# Nanobody substitutions against a PIN domain-containing protein

The target is a PIN domain-containing protein from Alphaproteobacteria.

Target sequence: MRCGVATSRPFFDTNVLVYLIASESARAQRSAAIMAAGGCVSVQVLNEFVSVTRRKQSLDWDAVEAWLDLFRSDLTVVPMTSETQARATAIARRRQINIYDATILAAAEQAGCDVVFTEDLQHGQVIGGLTIRNPFLDP

Starting nanobody, numbered sequentially along the chain: DVQLVESGGGLVQPGGSLRLSCAASESLASINVVAWYRQGPGEQRELVAVITNRGHTYYADSVKGRFTISRDNAKNMVYLLMSNLRPEDTAVYYCNRFYKEPWGQGTQVTVSS

This is the structural model for those sequences.
Amino acid sequence: MRCGVATSRPFFDTNVLVYLIASESARAQRSAAIMAAGGCVSVQVLNEFVSVTRRKQSLDWDAVEAWLDLFRSDLTVVPMTSETQARATAIARRRQINIYDATILAAAEQAGCDVVFTEDLQHGQVIGGLTIRNPFLDP
Amino acid sequence: DVQLVESGGGLVQPGGSLRLSCAASESLASINVVAWYRQGPGEQRELVAVITNRGHTYYADSVKGRFTISRDNAKNMVYLLMSNLRPEDTAVYYCNRFYKEPWGQGTQVTVSS
């Protein structure tokens, strides 16, 4: 009889990454803590990180590259394919959610994740094999 | 595991300069990201500057233009050159591998006339 041990494999939404550079250190510390053992992001999440931090936080390109070096080194970056997009569309249609959130879910499924850390979906919700968690809520 | 040890702190007048050192116990080249943090009296530890193996850097707004982070992989050293120091820069300064436990002892910087 086989007794399997499932290893948790988290996927991080963009705001988890953005809070690492926010002035509020509690959110930065929480983001660092949940990322400490590694996990997954998608190419879309990295591009969103660039867009947000360039526009809203006025990071110069050298600063953006520093953070991307960290993310590419410490995280698994999930490639985005036409199959990922097709799955994202199916999720968006079935769940009536925007395509960008659906793409995060599709990428997380593709990477074999079991939890998605985000503020943008309902904490505790289960979508397919993914549990949604807002890591910035109190326990 | 690679240990990072801070040194070079001291008492300095406002407007002065100081260079902090972060010595790695083993090959620094194997560490992608090294960061400097600081913690003032009664404050939370805050990120000050980051440098990656590819040489990219980040600076907190409060120190940008005044502080320069650098790394010398051949010497296993990371430096923080602090210029135009202000009283609010007074803190214990730490170098670390991006929020990794354990933290070092730190090095005290005091900016006072």
């Amino acid at each position: 009889m086989r007794c399997g041990v499932a290893t948790s494999r988290p996927f991080f939404d963009t705001n988890v990454l953005v809070y690492l550079i926010a002035s509020e250190s509690a959110r930065a510390q929480r983001s660092a803590a949940i990322m400490a053992a590694g996990g997954c992001v998608s190419v879309q999440v990295l591009n969103e990180f660039v867009s947000v931090t360039r526009r809203k936080q006025s990071l110069d390109w050298d600063a953006v590259e520093a953070w991307l070096d960290l993310f590419r080194s410490d995280l698994t970056v999930v490639p985005m394919t036409s199959e990922t997009q097709a799955r994202a569309t199916a999720i968006a249609r079935r769940r009536q959610i925007n395509i960008y959130d659906a793409t995060i879910l599709a990428a997380a499924e593709q990477a074999g994740c079991d939890v998605v850390f985000t503020e943008d979906l309902q904490h505790g919700q289960v979508i397919g094999g993914l549990t949604i968690r807002n890591p910035f809520l109190d326990p | 595991d690679v240990q990072l040890v801070e040194s070079g702190g001291g008492l300095v007048q406002p407007g002065g300069s100081l260079r902090l050192s972060c010595a790695a116990s083993e090959s620094l080249a194997s560490i992608n990201v090294v960061a400097w943090y600081r913690q003032g009296p009664g404050e939370q530890r805050e990120l000050v500057a980051v440098i990656t193996n590819r040489g990219h850097t980040y600076y907190a707004d409060s120190v940008k233009g005044r502080f320069t982070i650098s790394r010398d992989n051949a010497k296993n050293m990371v430096y923080l050159l602090m210029s135009n120091l202000r009283p609010e820069d007074t803190a214990v300064y730490y170098c670390n591998r991006f929020y990794k436990e354990p933290w070092g002892q730190g090095t005290q910087v005091t900016v006072s006339s």

All structures and binding changes here are computed predictions, not measurements.

## Positions 58 and 98

Step 1 introduces Y58W/F98V, and the variant is predicted to bind more avidly than the starting design. In CDR2, Trp58 covers the same target residues as Tyr58: Leu59, Ala63 and Trp67. In CDR3, Val98 keeps the phenylalanine's contact with target Leu70 but gives up Leu20 and Trp67, which binder Tyr99 and Val50, respectively, now reach. Tyr99 also gains target Met35, while binder Lys64 loses its salt bridge to Asp60. Nonpolar packing may be better overall, though neither substitution can be credited alone. Both carry forward into the parent, the best design so far.

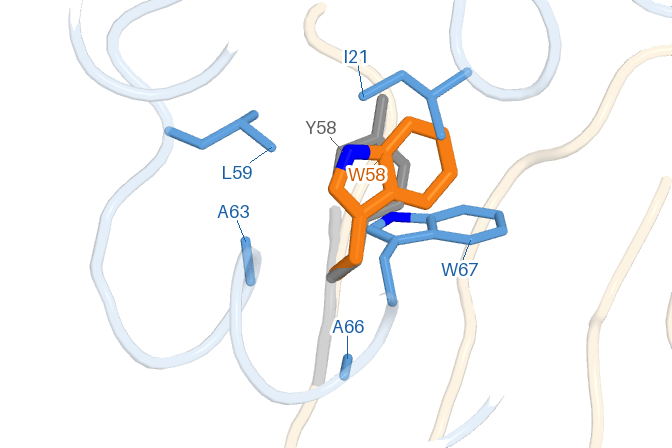
Y58W near target Leu59, Ala63 and Trp67, with the old side chain gray, the new one orange and target residues blue. In every panel, a dashed line is a polar contact in that particular model; the text goes by what most predictions agree on, which may be fewer bonds.

Step 2 tests W58V; think of it as a large downgrade to predicted binding. Valine only grazes target Ala63 and reaches neither Leu59 nor Trp67. Binder Leu47 also leaves Trp67, and binder Asn32 and Thr52 lose hydrogen bonds to Asp69. Valine is hydrophobic but apparently too short to span this patch, so the parent keeps Trp58.

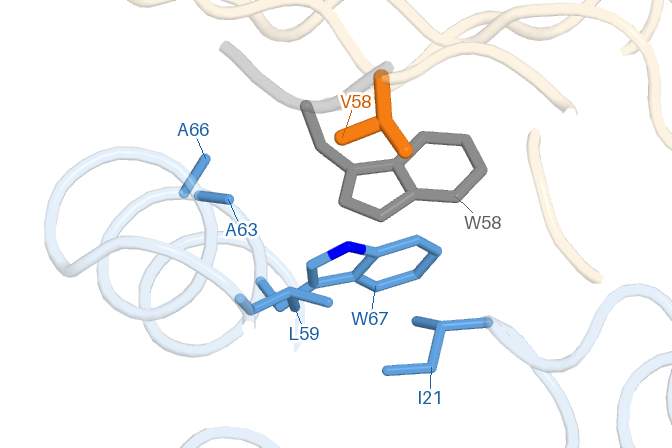
W58V near target Leu59, Ala63 and Trp67.

After V98S in step 3, the binder is expected to bind about as before. Serine gives up target Leu70 and merely brushes Asp74. Elsewhere, binder Asn32 loses its hydrogen bonds and Val50 leaves target Trp67, while binder Val33 gains Asp69 and the Leu47 backbone bonds to Ser23. These changes may offset one another, and position 98 seems not to require a nonpolar group. With no gain, Val98 stays.

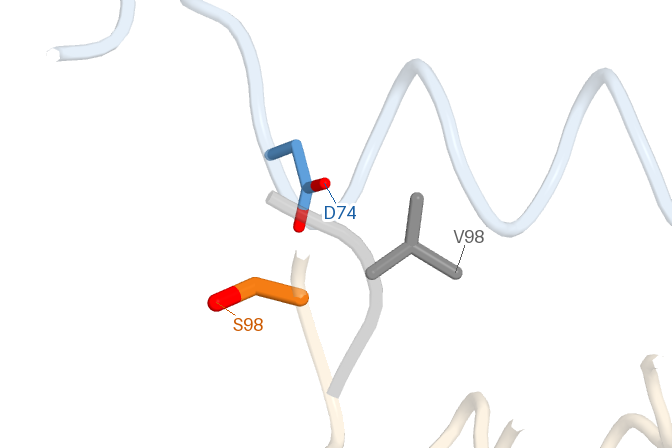
V98S near target Asp74, with the old binder laid onto the new pose.

## CDR2 and the acidic target helix

In step 4, predicted binding strength for the T52V variant is far lower than for the parent. Binder Thr52 lies against target Ala66 and Asp69 and hydrogen bonds to the aspartate. Valine has nearly the same shape, with a methyl in place of the hydroxyl, and retains only Ala66. The pose shifts, costing binder Asn32 its hydrogen bonds and Leu47 its contact with target Trp67. The hydroxyl probably helps hold the loop in place, and Thr52 is kept.

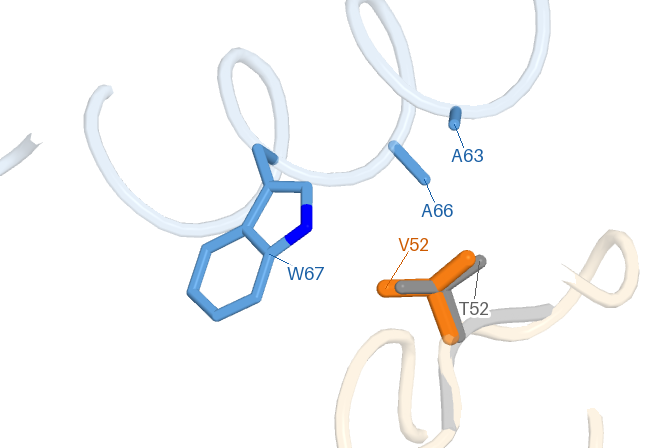
T52V near target Ala63, Ala66 and Trp67, with the old binder laid onto the new pose.

The V50G/T57I variant of step 5 is predicted to bind far less avidly than the parent. Binder Val50 rests against target Trp67, and Thr57 hydrogen bonds to Asp62 through both backbone and side chain. Neither replacement holds a lasting contact, and binder His56 also loses its bond to Asp62. Glycine removes a nonpolar side chain and isoleucine removes a hydroxyl, so either could be responsible. Both are discarded.

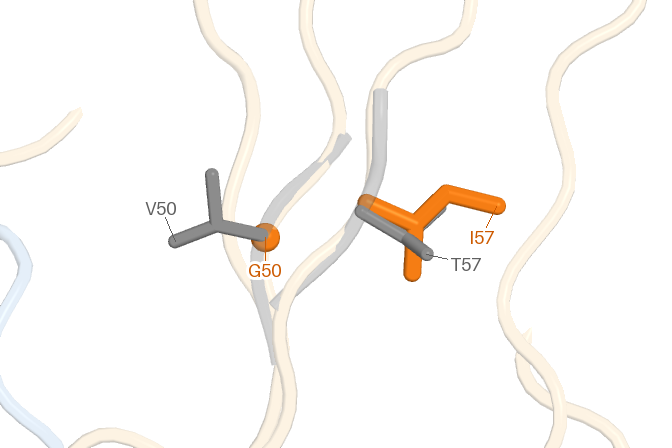
V50G/T57I with the old binder laid onto the new pose and no target residue close enough to draw.

Think of step 6, G55I/H56W, as a severe downgrade to computed binding. In the parent, Gly55 just skims target Asp62, while His56 hydrogen bonds to it and lies against Glu65 and Ala66. The variant cannot be placed reliably on the target, so its contacts offer no explanation. Added bulk may crowd the helix or distort the loop, and the parent is unchanged.

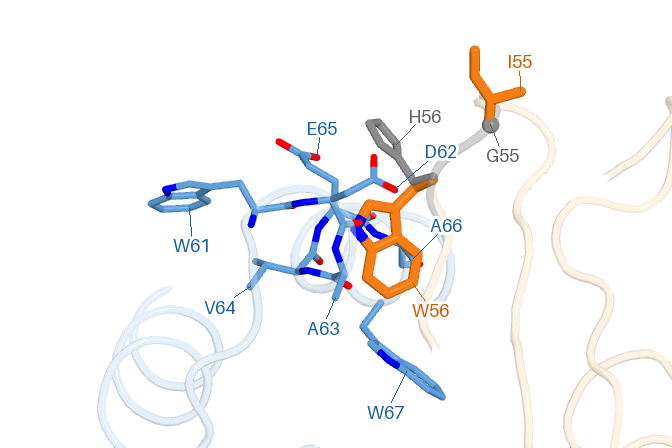
G55I/H56W laid onto the parent's pose, near target Asp62, Glu65 and Ala66.

After R54L/T57D in step 7, the binder is expected to bind much more loosely. Binder Arg54 forms a salt bridge with target Asp69, despite the like charge of Arg72 nearby; leucine makes no lasting contact. Asp57 only grazes target Asp62 and Ala63, without threonine's hydrogen bonds, and binder Thr52 and His56 lose theirs too. Removing a positive charge and adding a negative one plausibly both hurt against an acidic helix. Neither is kept.

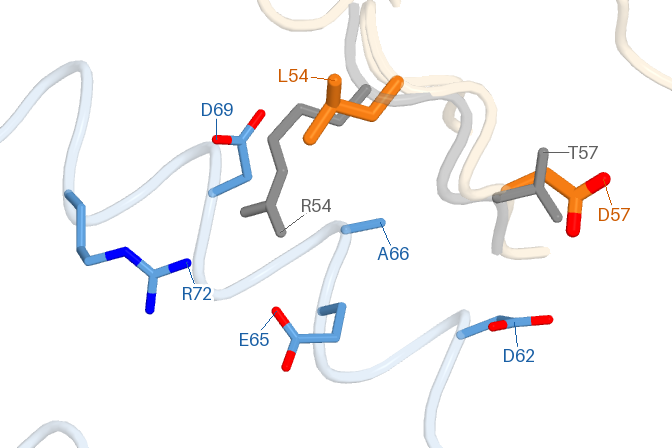
R54L/T57D near target Asp62, Glu65 and Asp69.

For N32S/R54K in step 8, modelled binding strength is lower than for the parent. In CDR1, Asn32 hydrogen bonds to target Ser73 and the Asp69 backbone, whereas Ser32 only brushes Ala66, Asp69 and Leu70. Lys54 keeps the positive charge but pairs with target Glu65 instead of Asp69 and leans against Asp62. Binder His56 loses its bond to Asp62, and Trp58 leaves target Leu59. The position of the charge may matter, though this pair cannot establish it. The parent stands.

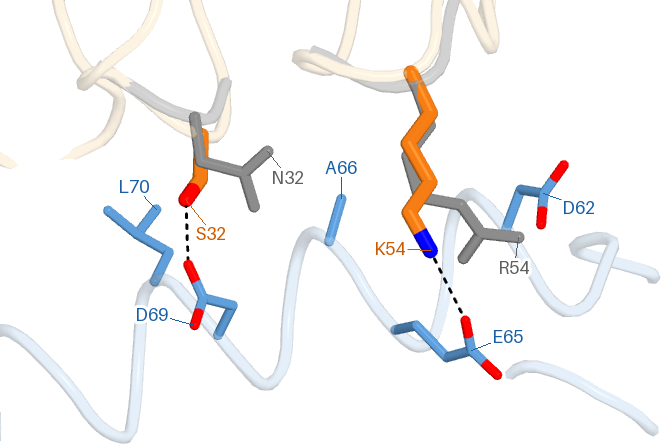
N32S/R54K near target Asp62, Glu65 and Asp69, with the old binder laid onto the new pose.

The H56Y/T57I variant of step 9 is predicted to bind far less avidly than the parent. Binder His56 and Thr57 both hydrogen bond to target Asp62, and neither replacement stays in contact with the target. Tyrosine can donate a hydrogen bond, but its hydroxyl may sit too far out for this site. Because T57I also appears in step 5, it is a suspect, though not an isolated cause. His56 and Thr57 remain.

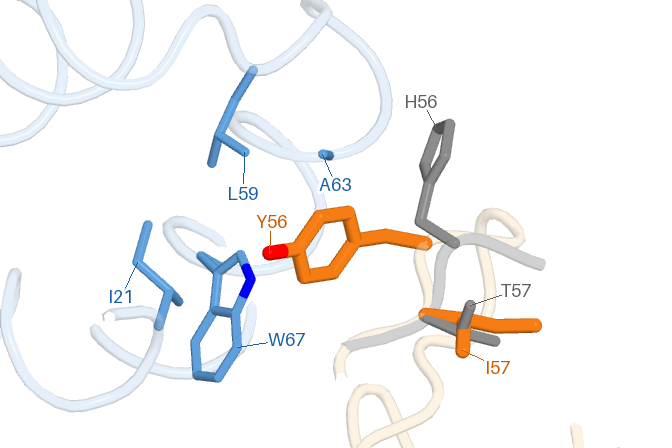
H56Y/T57I near target Leu59, Ala63 and Trp67, with the old binder laid onto the new pose.

## CDR3 position 99

Step 10 tests Y99V, a large downgrade to expected binding. Binder Tyr99 lies among target Leu20, Ala32, Met35, Ala36, Leu70 and Asp74, a mostly nonpolar site formed by several helices. Valine loses Leu70 and makes only faint contact with the rest. This single substitution suggests that the site needs the reach and breadth of a ring, and Tyr99 stays.

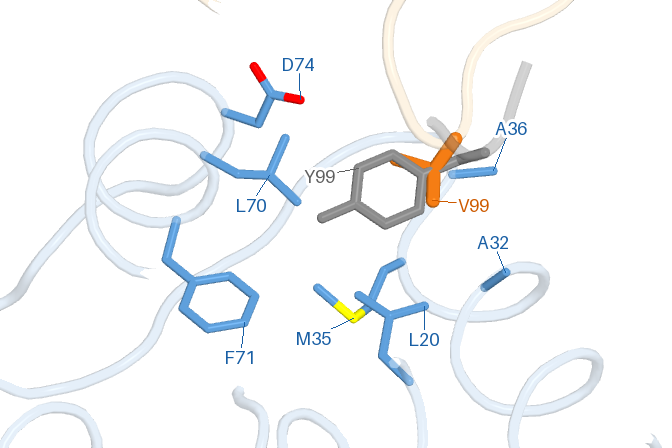
Y99V among target Leu20, Ala32, Met35, Ala36 and Leu70.

## The loops around target Asp69

After T52S in step 11, the binder is predicted to bind much more tightly. Serine keeps threonine's hydrogen bond and close contact with target Asp69 but no longer presses against Ala66, and binder Val33 now reaches Asp69 as well. Losing the methyl may let the loops settle more comfortably against the helix. Read together with T52V, this suggests that the hydroxyl is useful and the branch is a burden. The parent now carries T52S/Y58W/F98V.

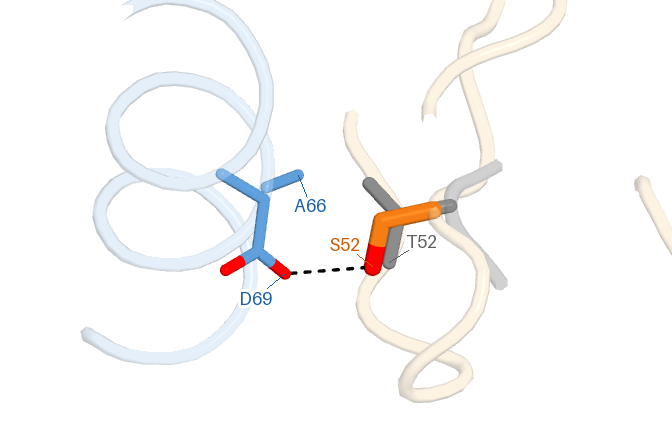
T52S beside target Ala66 and Asp69.

In step 12, computed binding strength for S52R/W58L is far below that of the new parent, and no reliable pose emerges. Arginine could in principle pair with target Asp69, but may be too large for a place that suits serine. Leucine offers less surface than tryptophan to target Leu59, Ala63 and Trp67. Their effects cannot be separated, and both are dropped.

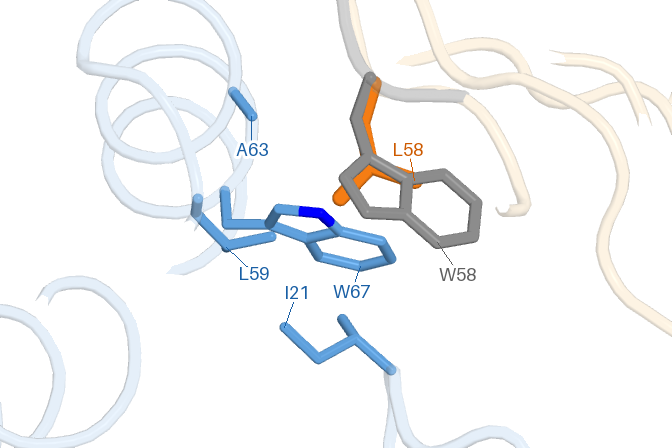
W58L laid onto the parent's pose, near target Leu59, Ala63 and Trp67.

The R54Y/Y99E variant of step 13 is expected to bind far less avidly than the parent, and its placement is also uncertain. The parent's Arg54 now forms salt bridges with target Glu65 and Asp69, which neutral tyrosine cannot reproduce. Glu99 would bring a negative charge into the nonpolar site around target Leu20 and Met35, close to Asp74. Either mismatch could explain the result, and the parent is retained.

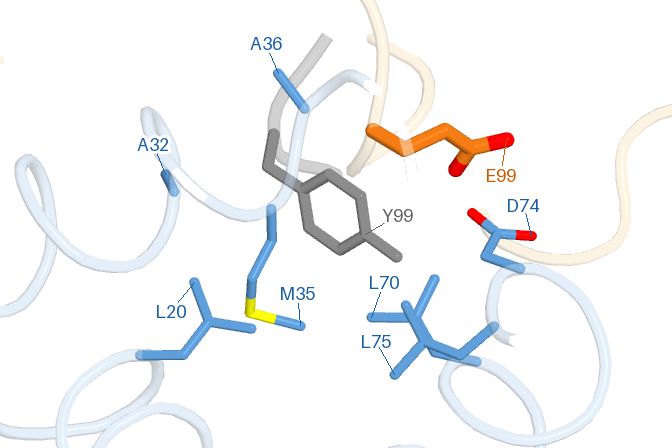
Y99E laid onto the parent's pose, near target Leu20, Met35, Leu70 and Asp74.

Think of step 14, S52T/G55L, as a downgrade to predicted binding. Thr52 keeps the hydrogen bond to target Asp69 and returns to Ala66, while binder Val33 loses Asp69, reversing the changes of step 11. Leu55, like glycine, scarcely meets target Asp62. The restored methyl could account for the loss by itself, so there is little evidence against leucine here. Ser52 and Gly55 stay.

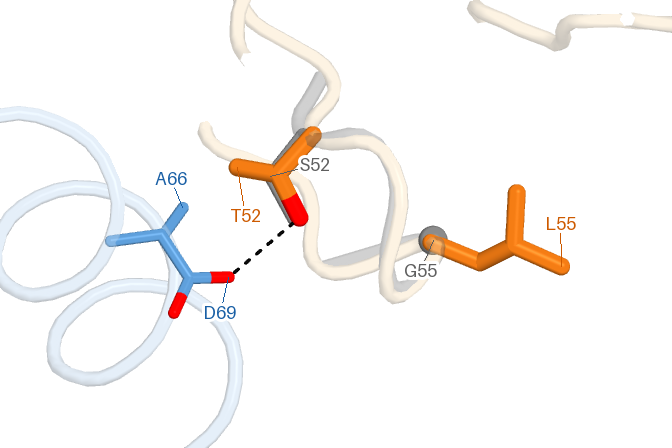
S52T/G55L near target Ala66 and Asp69.

After V33Y in step 15, the binder is expected to bind much more loosely. In CDR1, Val33 fits against target Asp69 and Leu70; with tyrosine, no dependable pose is found. The likely reason is that a ring cannot fit so close to the helix. Unlike positions 58 and 99, this one seems to suit a compact side chain, and Val33 is kept.

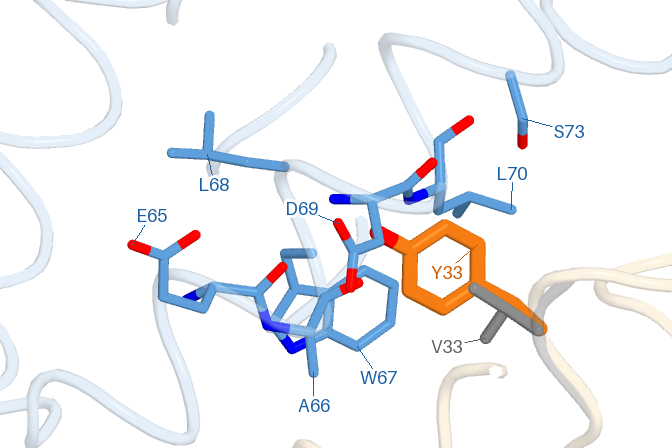
V33Y laid onto the parent's pose, near target Ala66, Asp69 and Leu70.

For H56M/W58M in step 16, modelled binding strength is far lower than for the parent. Met56 abandons histidine's contacts with target Asp62, Glu65 and Ala66 and lies against Ala63 and Trp67 instead. Met58 keeps target Leu59 and Trp67 but loses Ala63. Binder Val98 gains Leu20, while binder Asn32 and Val33 lose contacts with Asp69. Flexible nonpolar chains seem a poor exchange for this hydrogen bond donor and broad ring, and neither is adopted.

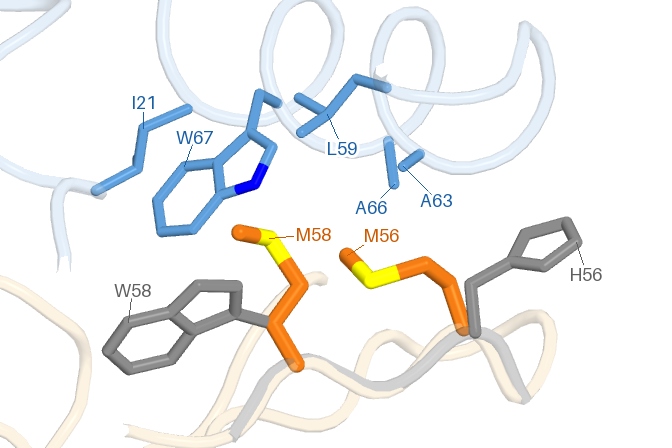
H56M/W58M near target Leu59, Ala63 and Trp67, with the old binder laid onto the new pose.

The N32S variant of step 17 is predicted to bind about as well as the parent. Serine preserves the hydrogen bond to the target's Asp69 backbone and gives up Ser73, which therefore seems dispensable. This points to R54K as the likelier cause of the loss in step 8, although that parent had Thr52. With no gain, Asn32 stays.

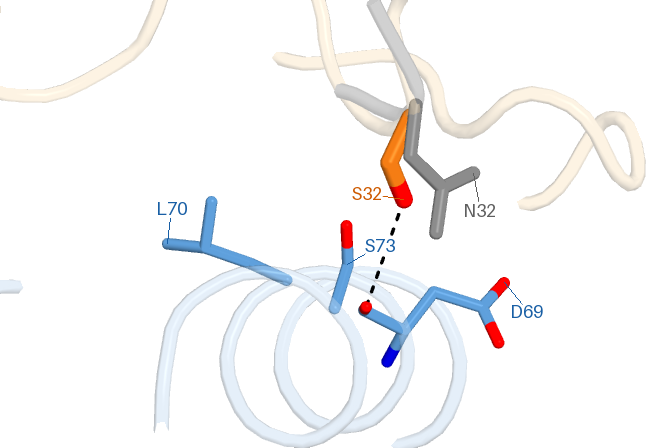
N32S near target Asp69, Leu70 and Ser73.

## What the target wants from a binder

The best design is T52S/Y58W/F98V, with a confidently modelled interface and far stronger predicted binding than the start.

Final sequence: DVQLVESGGGLVQPGGSLRLSCAASESLASINVVAWYRQGPGEQRELVAVISNRGHTWYADSVKGRFTISRDNAKNMVYLLMSNLRPEDTAVYYCNRVYKEPWGQGTQVTVSS

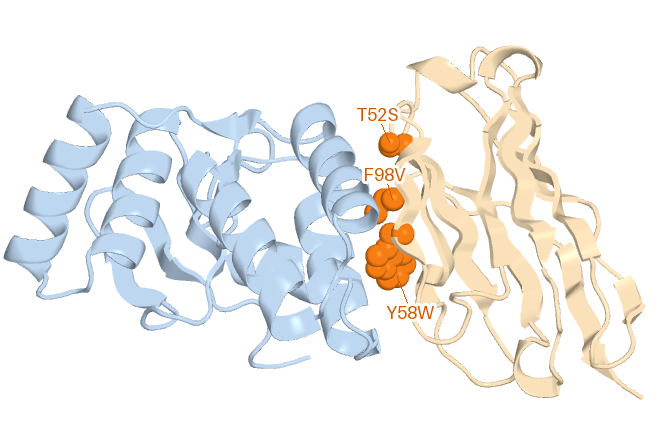
The final complex, with the target pale blue, the binder pale orange and side chains that differ from the start as orange spheres.

The predictions favor broad aromatic side chains at two binder positions: Trp58 over target Leu59, Ala63 and Trp67, and Tyr99 among Leu20, Ala32, Met35, Ala36 and Leu70. Binder Leu47 and Val50 add nonpolar cover for Trp67, while Gln44 and Lys100 supply outlying hydrogen bonds.

Along the acidic helix, they favor a small hydroxyl-bearing residue at binder position 52, with serine best of those tried, and a compact Val33 beside target Asp69 and Leu70. They also support keeping binder Arg54 for Glu65 and Asp69, and His56 and Thr57 for Asp62, although these were changed only in pairs. Positions 32 and 98 tolerate serine.

The predictions argue against shrinking the aromatics at 58 or 99, removing the hydroxyl at 52 and adding a ring at 33. More tentatively, they disfavor bulk at 52 and acidic or nonpolar replacements for the residues that bond to the target's carboxylates.